Biochemist: The target is a bacterial NifU family protein, with this sequence: MSASPTVLRAIDRALDRIREGLAPDGFELRVERVTDEGIVELVLQALPDACLDCLVPDQLLDAMLRQAIAPVYPALREVRLEKRLPEEGR

The starting binder is this nanobody, with each chain numbered sequentially as shown: QVQLVESGGGLVQPGGSLRLSCAASGFTFSWHAMTWVRQAPGKGPEWIAVIMSSFYFNRTDSTKGRFTISRDNAKNTLYLQMTSLKPEDTALYYCAKLEYRDDDFDYRGPGTQVTVSS

Backbone model:
Amino acid sequence: MSASPTVLRAIDRALDRIREGLAPDGFELRVERVTDEGIVELVLQALPDACLDCLVPDQLLDAMLRQAIAPVYPALREVRLEKRLPEEGR
Amino acid sequence: QVQLVESGGGLVQPGGSLRLSCAASGFTFSWHAMTWVRQAPGKGPEWIAVIMSSFYFNRTDSTKGRFTISRDNAKNTLYLQMTSLKPEDTALYYCAKLEYRDDDFDYRGPGTQVTVSS
């Protein structure tokens, strides 16, 4: 079960600043799904030449995402971030 | 070796302003996300703001928009502009270089004390 299209658009817009901040470092951020239980599922996609060293720690990224979403989606319970990164070792 | 040295703290009256500085050396400053963190006595560390290469994100729930992070890459310096200071802002403030897999703020300075008291 998914949230309404209006809620999805509101959440997506709420992420605009973070999305714009990640793009120069080679990351795309998108909303995959919003469940009836208040779980917002996001994907962070690294492009081929993404700067992995530029990425913030998971705990901080989670805090930033929650702070951006909560004002437009009061039912928020959890942000689930799937990271799709290239090979981690060099 | 990564070195971060904070300055600009001190004793200030409620309602006052301070600008904290963090001088960085030993790494390519412009390539790394940086953060300001504060730690009050008896409390765990609390992140205040994050700045990346082209983006910053200030915490709002505890600071209510009164604190703004910035950086000057030419000077390898990170800043925190603090306004409308309150007694609850009293803490040790330190800057940290963020690493993707480092959740503990291991690359941090010794901090600068901010004390807000009448």
């Amino acid at each position: 079960m998914s949230a309404s299209p209006t809620v999805l658009r509101a959440i997506d817009r709420a992420l605009d600043r973070i999305r714009e901040g990640l793009a120069p470092d080679g990351f795309e951020l998108r909303v995959e799904r919003v469940t009836d239980e208040g779980i917002v599922e996001l994907v962070l996609q690294a492009l081929p030449d993404a700067c992995l060293d530029c990425l913030v720690p998971d705990q901080l990224l989670d805090a930033m995402l929650r702070q951006a979403i909560a004002p437009v989606y009061p039912a928020l319970r959890e942000v689930r971030l799937e990271k799709r990164l290239p090979e981690e070792g060099r | 070796q990564v070195q971060l040295v904070e300055s600009g703290g001190g004793l200030v009256q409620p309602g006052g302003s301070l600008r904290l500085s963090c001088a960085a050396s030993g790494f390519t400053f412009s390539w790394h996300a940086m953060t300001w963190v504060r730690q009050a006595p008896g409390k765990g560390p609390e992140w205040i703001a994050v700045i990346m290469s082209s983006f910053y994100f200030n915490r709002t729930d505890s600071t209510k928009g009164r604190f703004t992070i910035s950086r000057d890459n030419a000077k390898n310096t990170l800043y925190l502009q603090m306004t409308s200071l309150k007694p609850e802002d009293t803490a040790l403030y330190y800057c940290a270089k963020l690493e993707y897999r480092d959740d503990d703020f291991d690359y941090r300075g010794p901090g600068t004390q901010v004390t807000v008291s009448s």

Structural biologist: Every structure and outcome we discuss is predicted, and none comes from a measurement.

Biochemist: Compared with the starting nanobody, does E99D improve binding?

Structural biologist: Yes, predicted binding improves, and E99D is kept. In CDR3, E99 sits close to the target's D53, putting like charges together. The shorter D99 only grazes target L55 and P57, and may ease that repulsion, though it keeps the charge. Elsewhere, binder H32 gains contact with target D53 and binder M52 with target L22, while binder Y100 trades target K83 for L52.

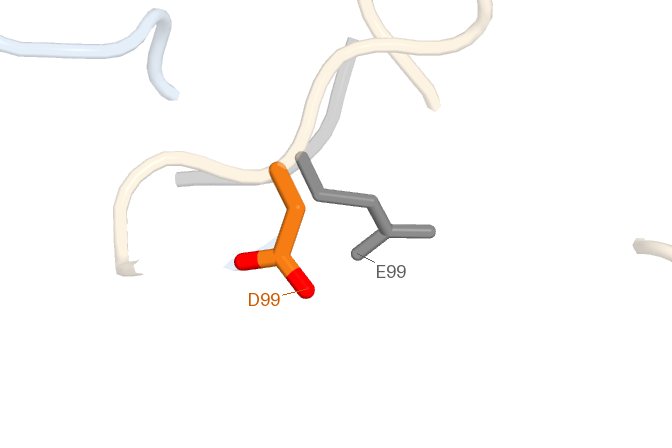
E99D is shown with the old side chain gray and the new one orange; target residues, blue in these close-ups, are too distant to be drawn here. In every panel, a dashed line is a polar contact in that particular model; the description keeps to bonds found in a majority of the models.

Biochemist: If I add H32Y+L98H, does binding go down?

Structural biologist: Yes, it is predicted to drop, so both are left out. In CDR1, either ring at position 32 rests against target D53. In CDR3, L98 meets target V56, P57 and L60, whereas H98 loses V56. A more polar side chain may suit that hydrophobic patch less well, but the paired mutations can't be judged separately.

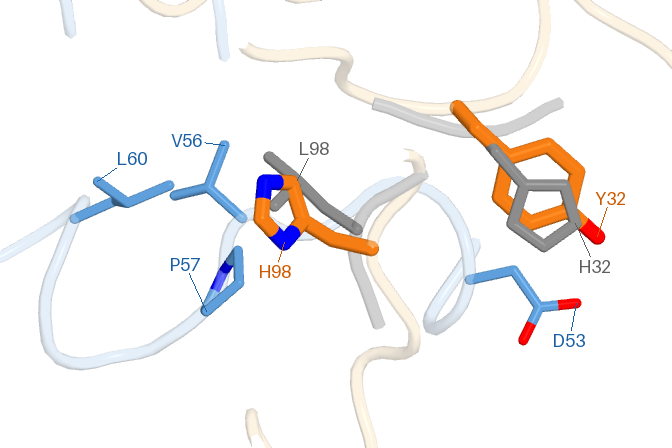
L98H and H32Y are shown with target D53, V56, P57 and L60.

Biochemist: Does W31K weaken or strengthen the association?

Structural biologist: It strengthens it greatly in the prediction, and we keep it. Both side chains at this CDR1 position only brush target C51, D53 and C54. However, binder A33 gains a backbone-to-backbone hydrogen bond with target D53, and binder V50 reaches target V56. Removing the bulky indole may let the loop settle closer.

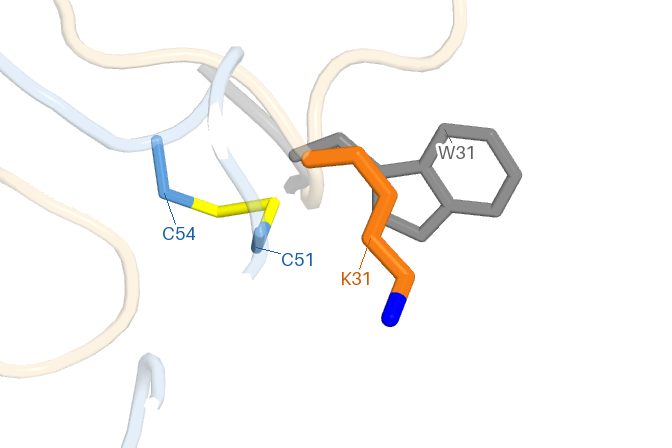
W31K is shown with target C51 and C54.

Biochemist: Does F57W improve on the best design so far?

Structural biologist: Yes, computed binding improves, so it carries forward. F57 in CDR2 lies against the target's helical residues I18, M64 and Q67. Tryptophan keeps those contacts, extends to R17 and A68, and hydrogen-bonds to Q67. Its larger ring system, which carries a hydrogen-bond donor, seems to suit this hydrophobic surface with a polar edge.

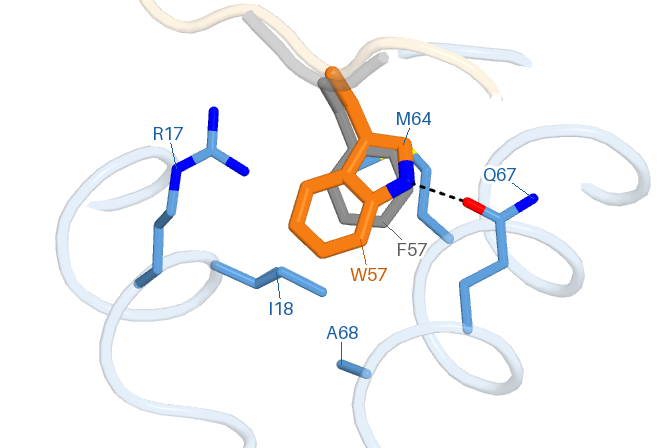
F57W is shown with target R17, I18, M64, Q67 and A68.

Biochemist: If I introduce Y56P+R59I, does binding fall?

Structural biologist: No, it is predicted to rise, and both CDR2 mutations stay. Proline gives up the backbone hydrogen bond from Y56 to target R17. Meanwhile I59 makes a backbone hydrogen bond to target Q67, which R59 hardly reaches. The pair may favor a better loop shape, since proline restricts the backbone, but neither mutation can take the credit alone.

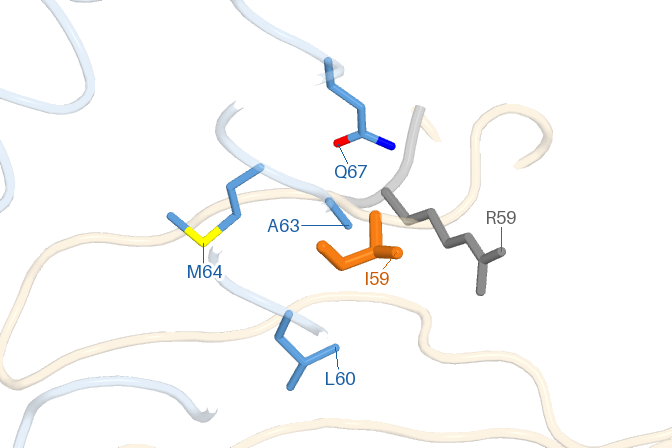
R59I is shown with target L60, A63, M64 and Q67.

Biochemist: Does Y100R weaken or strengthen binding?

Structural biologist: Neither, by prediction, so Y100 stays. This CDR3 tyrosine lies against target L52, D53, L55 and L85. Arginine keeps only L52 and L55, but adds a hydrogen bond to the L52 backbone, which may offset the lost packing.

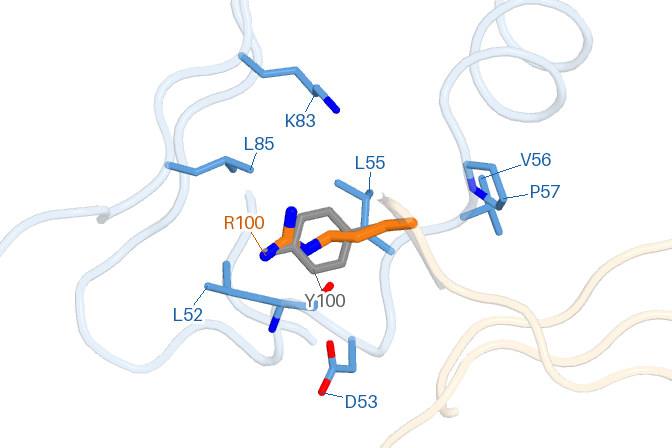
Y100R is shown with target L52, D53, L55, V56, P57, K83 and L85.

Biochemist: Does the D102Y variant bind better than the best design so far?

Structural biologist: No, predicted binding is on a par, and we keep D102. Either residue at this CDR3 position just skims target P57, so the ring probably has little to grip. A salt bridge appears between binder R101 and target E88 without a net benefit.

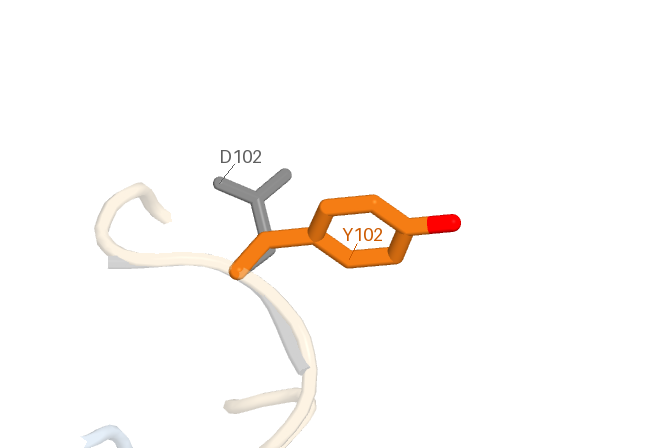
D102Y is shown with no target residue near enough to draw.

Biochemist: With H32Y+W57F, does binding go down?

Structural biologist: Yes, modelled binding drops, and neither is kept. Y32 adds a hydrogen bond to target D53, but F57 loses target R17 and A68 and the hydrogen bond to Q67. Position 57 is the likely cause, since this undoes a mutation that helps on its own, though H32Y may contribute.

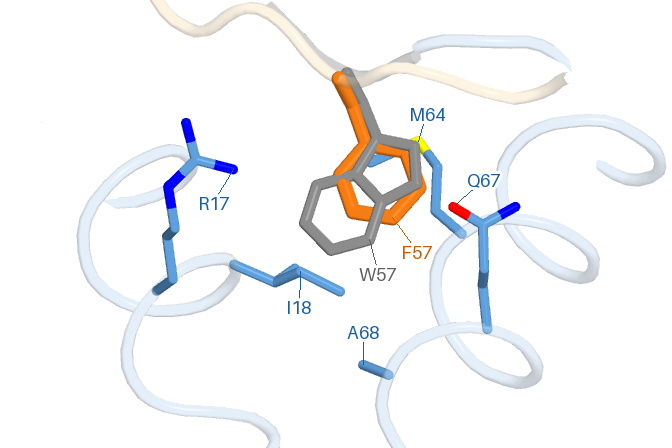
W57F is shown with target R17, I18, M64, Q67 and A68.

Biochemist: Does W57F+Y100H weaken or strengthen the association?

Structural biologist: It weakens the predicted association, so we pass over it. F57 again gives up the reach and hydrogen bond of tryptophan. H100 holds on to target L52 and L55 but loses D53 and L85. Both smaller rings cover less of the target, and the histidine's share of the loss is unclear.

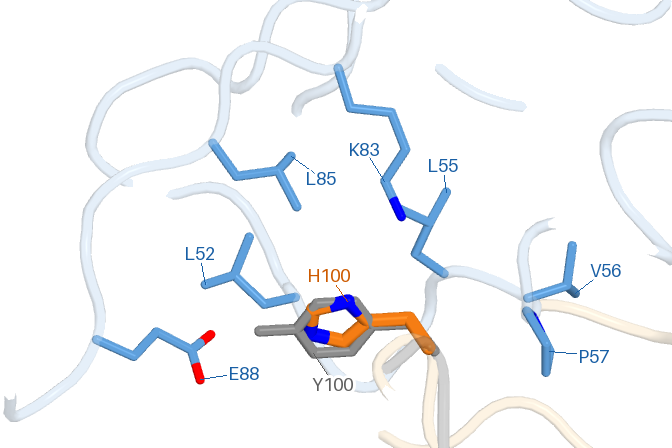
Y100H is shown with target L52, L55, V56, P57, K83, L85 and E88.

Biochemist: Is binding improved by A33V?

Structural biologist: No, it is expected to decline, so alanine stays. A33 in CDR1 sits against target C54 and V56 while its backbone bonds to that of target D53. Valine adds contact with target L55 but loses that hydrogen bond, and binder M52 shifts from target F27, C54 and L55 toward V56. The branched side chain appears to crowd a tight spot.

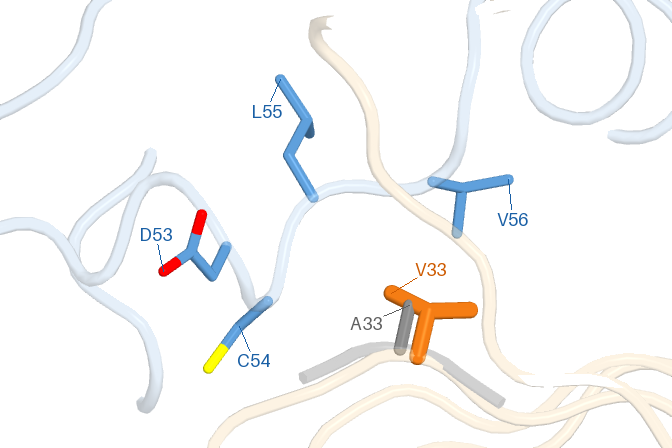
A33V is shown with target D53, C54, L55 and V56.

Biochemist: If I introduce M52D, does binding drop?

Structural biologist: Yes, predicted binding drops sharply, and we keep methionine. M52 in CDR2 nestles among target L22, D25, F27, C54 and L55. The variant can't be placed reliably on the target, so its contacts are unknown. Burying a negative charge in a mostly hydrophobic pocket, beside the target's own D25, is probably costly.

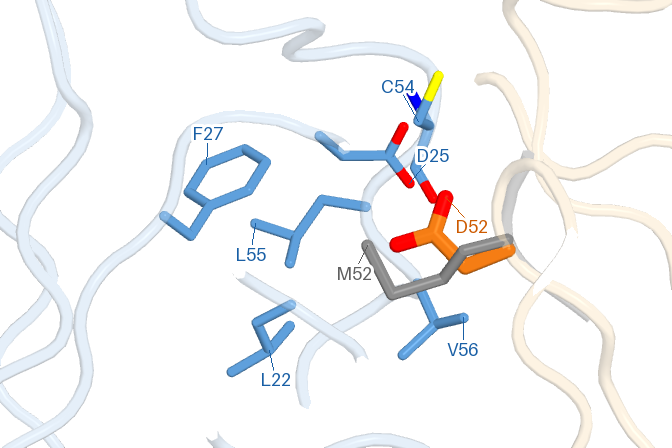
M52D is laid onto the earlier design's pose, with target L22, D25, F27, C54, L55 and V56.

Biochemist: Does F55W+D102F loosen or tighten binding?

Structural biologist: It loosens it in the prediction, so neither carries forward. F55 in CDR2 covers target R17, I18 and G21, while tryptophan exchanges R17 for M64. F102, like the aspartate, scarcely meets target P57. Since tyrosine at 102 makes little difference, I suspect the larger ring at 55 fits the helix less well, though this variant doesn't isolate it.

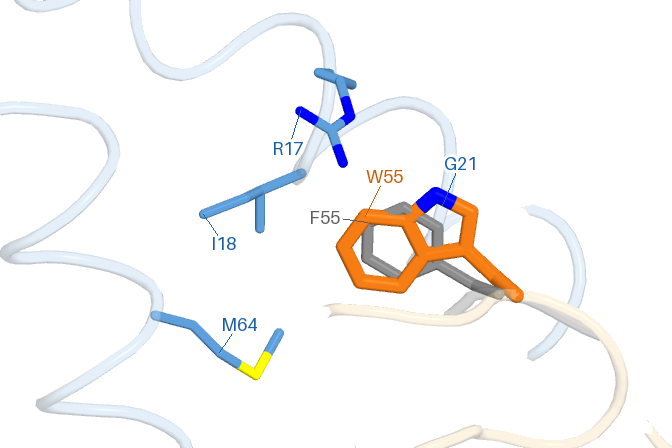
F55W is shown with target R17, I18, G21 and M64.

Biochemist: Against the best design so far, does M52W improve binding?

Structural biologist: No, computed binding declines, and M52 stays. Tryptophan keeps most of methionine's partners, losing target D25 and adding V56, L61 and M64. But binder A33 loses its contact with target V56. The indole may be too bulky to fit without disturbing its neighbors, even though it touches more of the target.

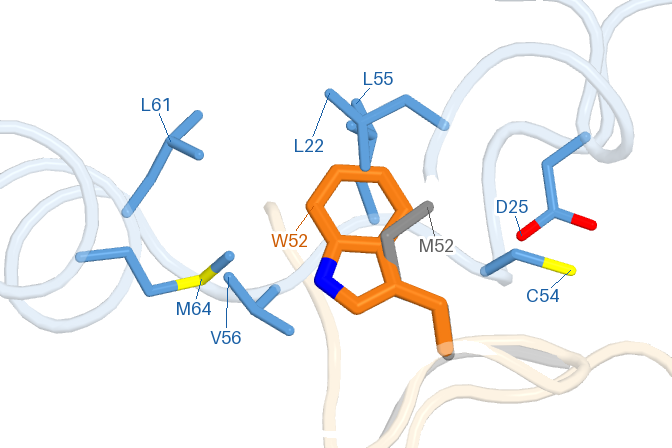
M52W is shown with target L22, D25, C54, L55, V56, L61 and M64.

Biochemist: And with M52F, does binding go down?

Structural biologist: No, it is predicted to hold steady, which leaves methionine in place. Phenylalanine retains target L22 and L55 and swaps D25, F27 and C54 for V56 and M64. Binder A33 loses target V56 here too, so that loss alone can't explain the tryptophan result. The pocket seems to accept a moderately sized hydrophobic group of either shape.

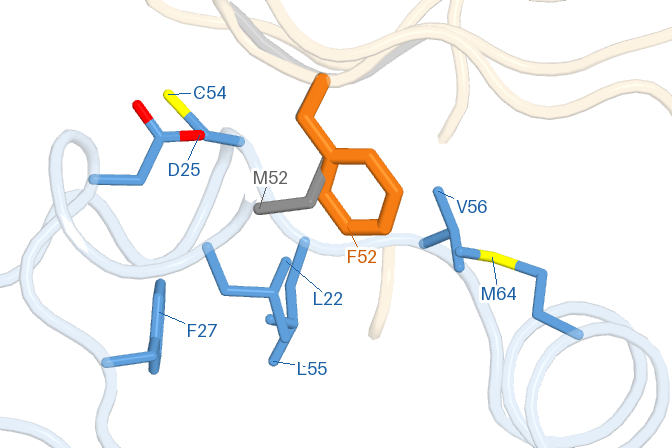
M52F is shown with target L22, D25, F27, C54, L55, V56 and M64.

Biochemist: Does K31H weaken or strengthen the association?

Structural biologist: It does neither in the model, so K31 remains. Both residues lean on target C51, and the salt bridge from binder R101 to target E88 again appears without a net gain. This suggests that W31K helps more by removing tryptophan than by supplying lysine's charge.

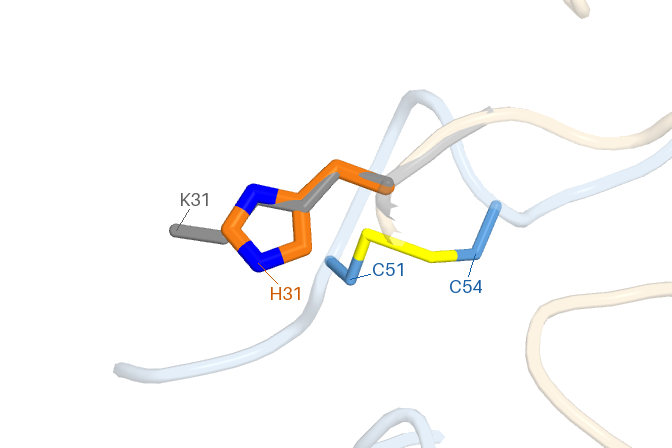
K31H is shown with target C51 and C54.

Biochemist: Does the W57T variant bind better?

Structural biologist: No, predicted binding is far weaker, and we keep W57. Threonine reaches only target M64, giving up R17, I18, A68 and the hydrogen bond to Q67. It is presumably too short to span the two helices as tryptophan does.

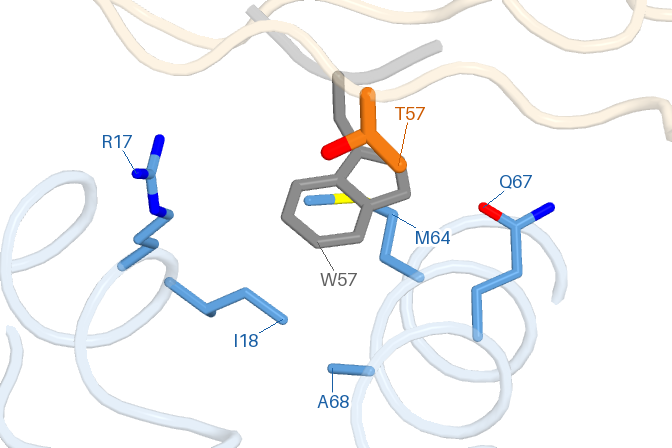
W57T is shown with target R17, I18, M64, Q67 and A68.

Biochemist: If I put in A33T, does binding fall?

Structural biologist: Yes, it is expected to fall, so A33 stays. Threonine preserves the backbone hydrogen bond with target D53 and adds a bond to the backbone of target C54. Yet binder M52 loses target F27, C54 and L55, just as with valine. The extra bond apparently can't make up for disturbing that packing.

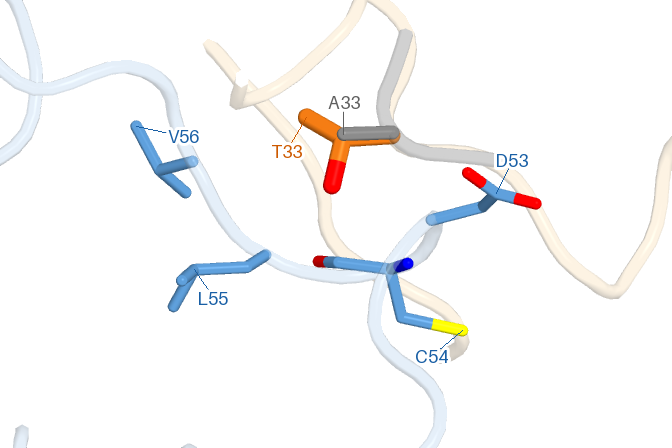
A33T is shown with target D53, C54, L55 and V56.

Biochemist: Does A33I weaken or strengthen binding?

Structural biologist: It weakens predicted binding greatly and is left out. Isoleucine touches target C54, L55 and V56 but loses the backbone bond with D53. Binder K31, V50 and M52 also lose target C51, V56 and L22, respectively. A side chain larger than valine may wedge more of the interface apart.

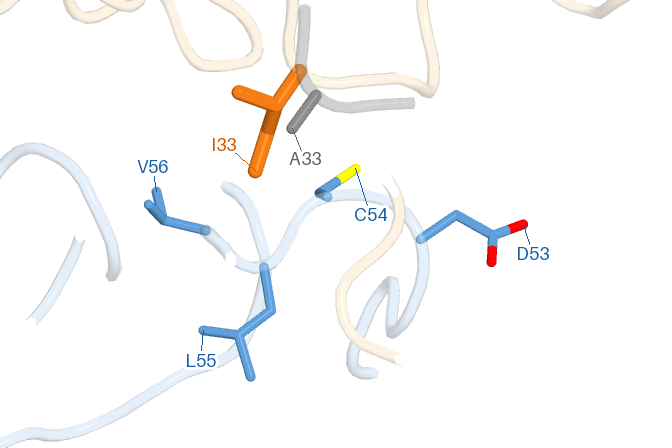
A33I is shown with target D53, C54, L55 and V56.

Biochemist: Does A33V+W57L improve on the best design so far?

Structural biologist: No, computed binding declines steeply, and neither is kept. No dependable pose emerges, so I can't describe new contacts. Valine at 33 is unfavorable by itself, and leucine lacks tryptophan's breadth and its side-chain hydrogen-bond donor, so both may contribute.

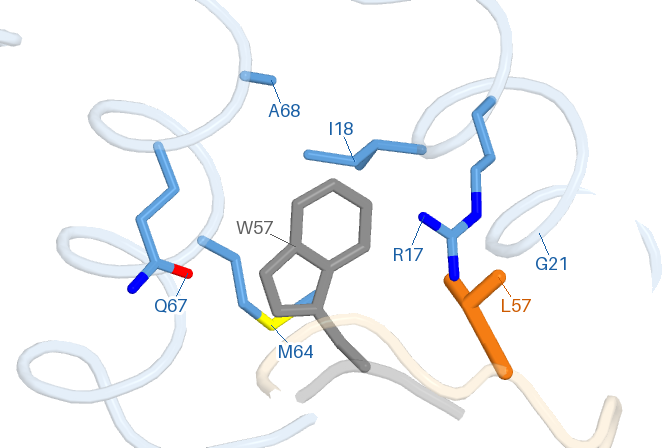
W57L is laid onto the earlier design's pose, with target R17, I18, G21, M64, Q67 and A68.

Biochemist: Which design comes out best overall?

Structural biologist: The one carrying W31K+Y56P+F57W+R59I+E99D. It is predicted to bind far better than the start, and its interface is modelled with confidence. Its sequence is: QVQLVESGGGLVQPGGSLRLSCAASGFTFSKHAMTWVRQAPGKGPEWIAVIMSSFPWNITDSTKGRFTISRDNAKNTLYLQMTSLKPEDTALYYCAKLDYRDDDFDYRGPGTQVTVSS

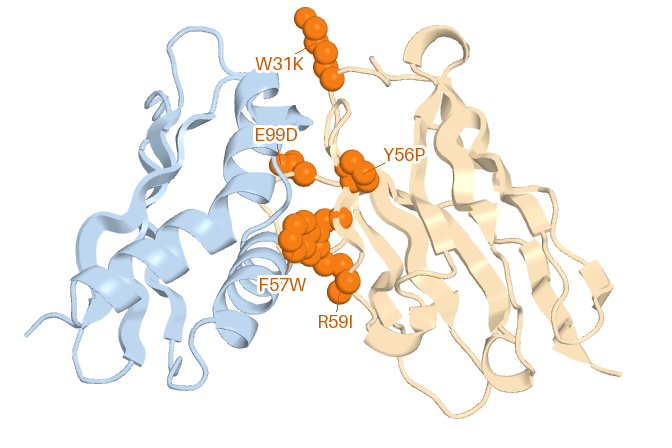
The whole final complex is shown with the target pale blue, the binder pale orange and the side chains that differ from the start as orange spheres.

Biochemist: So what does this target want from a binder?

Structural biologist: The predictions favor hydrophobic anchors in CDR2. Position 57 does best with tryptophan, which spans target R17, I18, M64 and A68 and hydrogen-bonds to Q67. Position 52 suits methionine or phenylalanine against target L22 and L55. Around them, binder F55 covers the helix at target G21, while binder S53 and I59 hydrogen-bond to target D25 and Q67, respectively. P56 and I59 are favored as a pair.

In CDR1, the predictions favor alanine at 33, with its backbone bonded to target D53, and lysine or histidine over tryptophan at 31. Binder W47, V50 and L98 supply hydrophobic contact around target L60. In CDR3, tyrosine and arginine serve about equally at 100, and aspartate is preferred to glutamate at 99, although it too ends up near the like charge of target D53.

The changes to avoid, by these predictions, are larger branched residues at 33, a negative charge or an indole at 52, and smaller side chains at 57. A ring at the peripheral position 102 shows no benefit, and added contacts seem to be worth little when they disrupt the packing next door.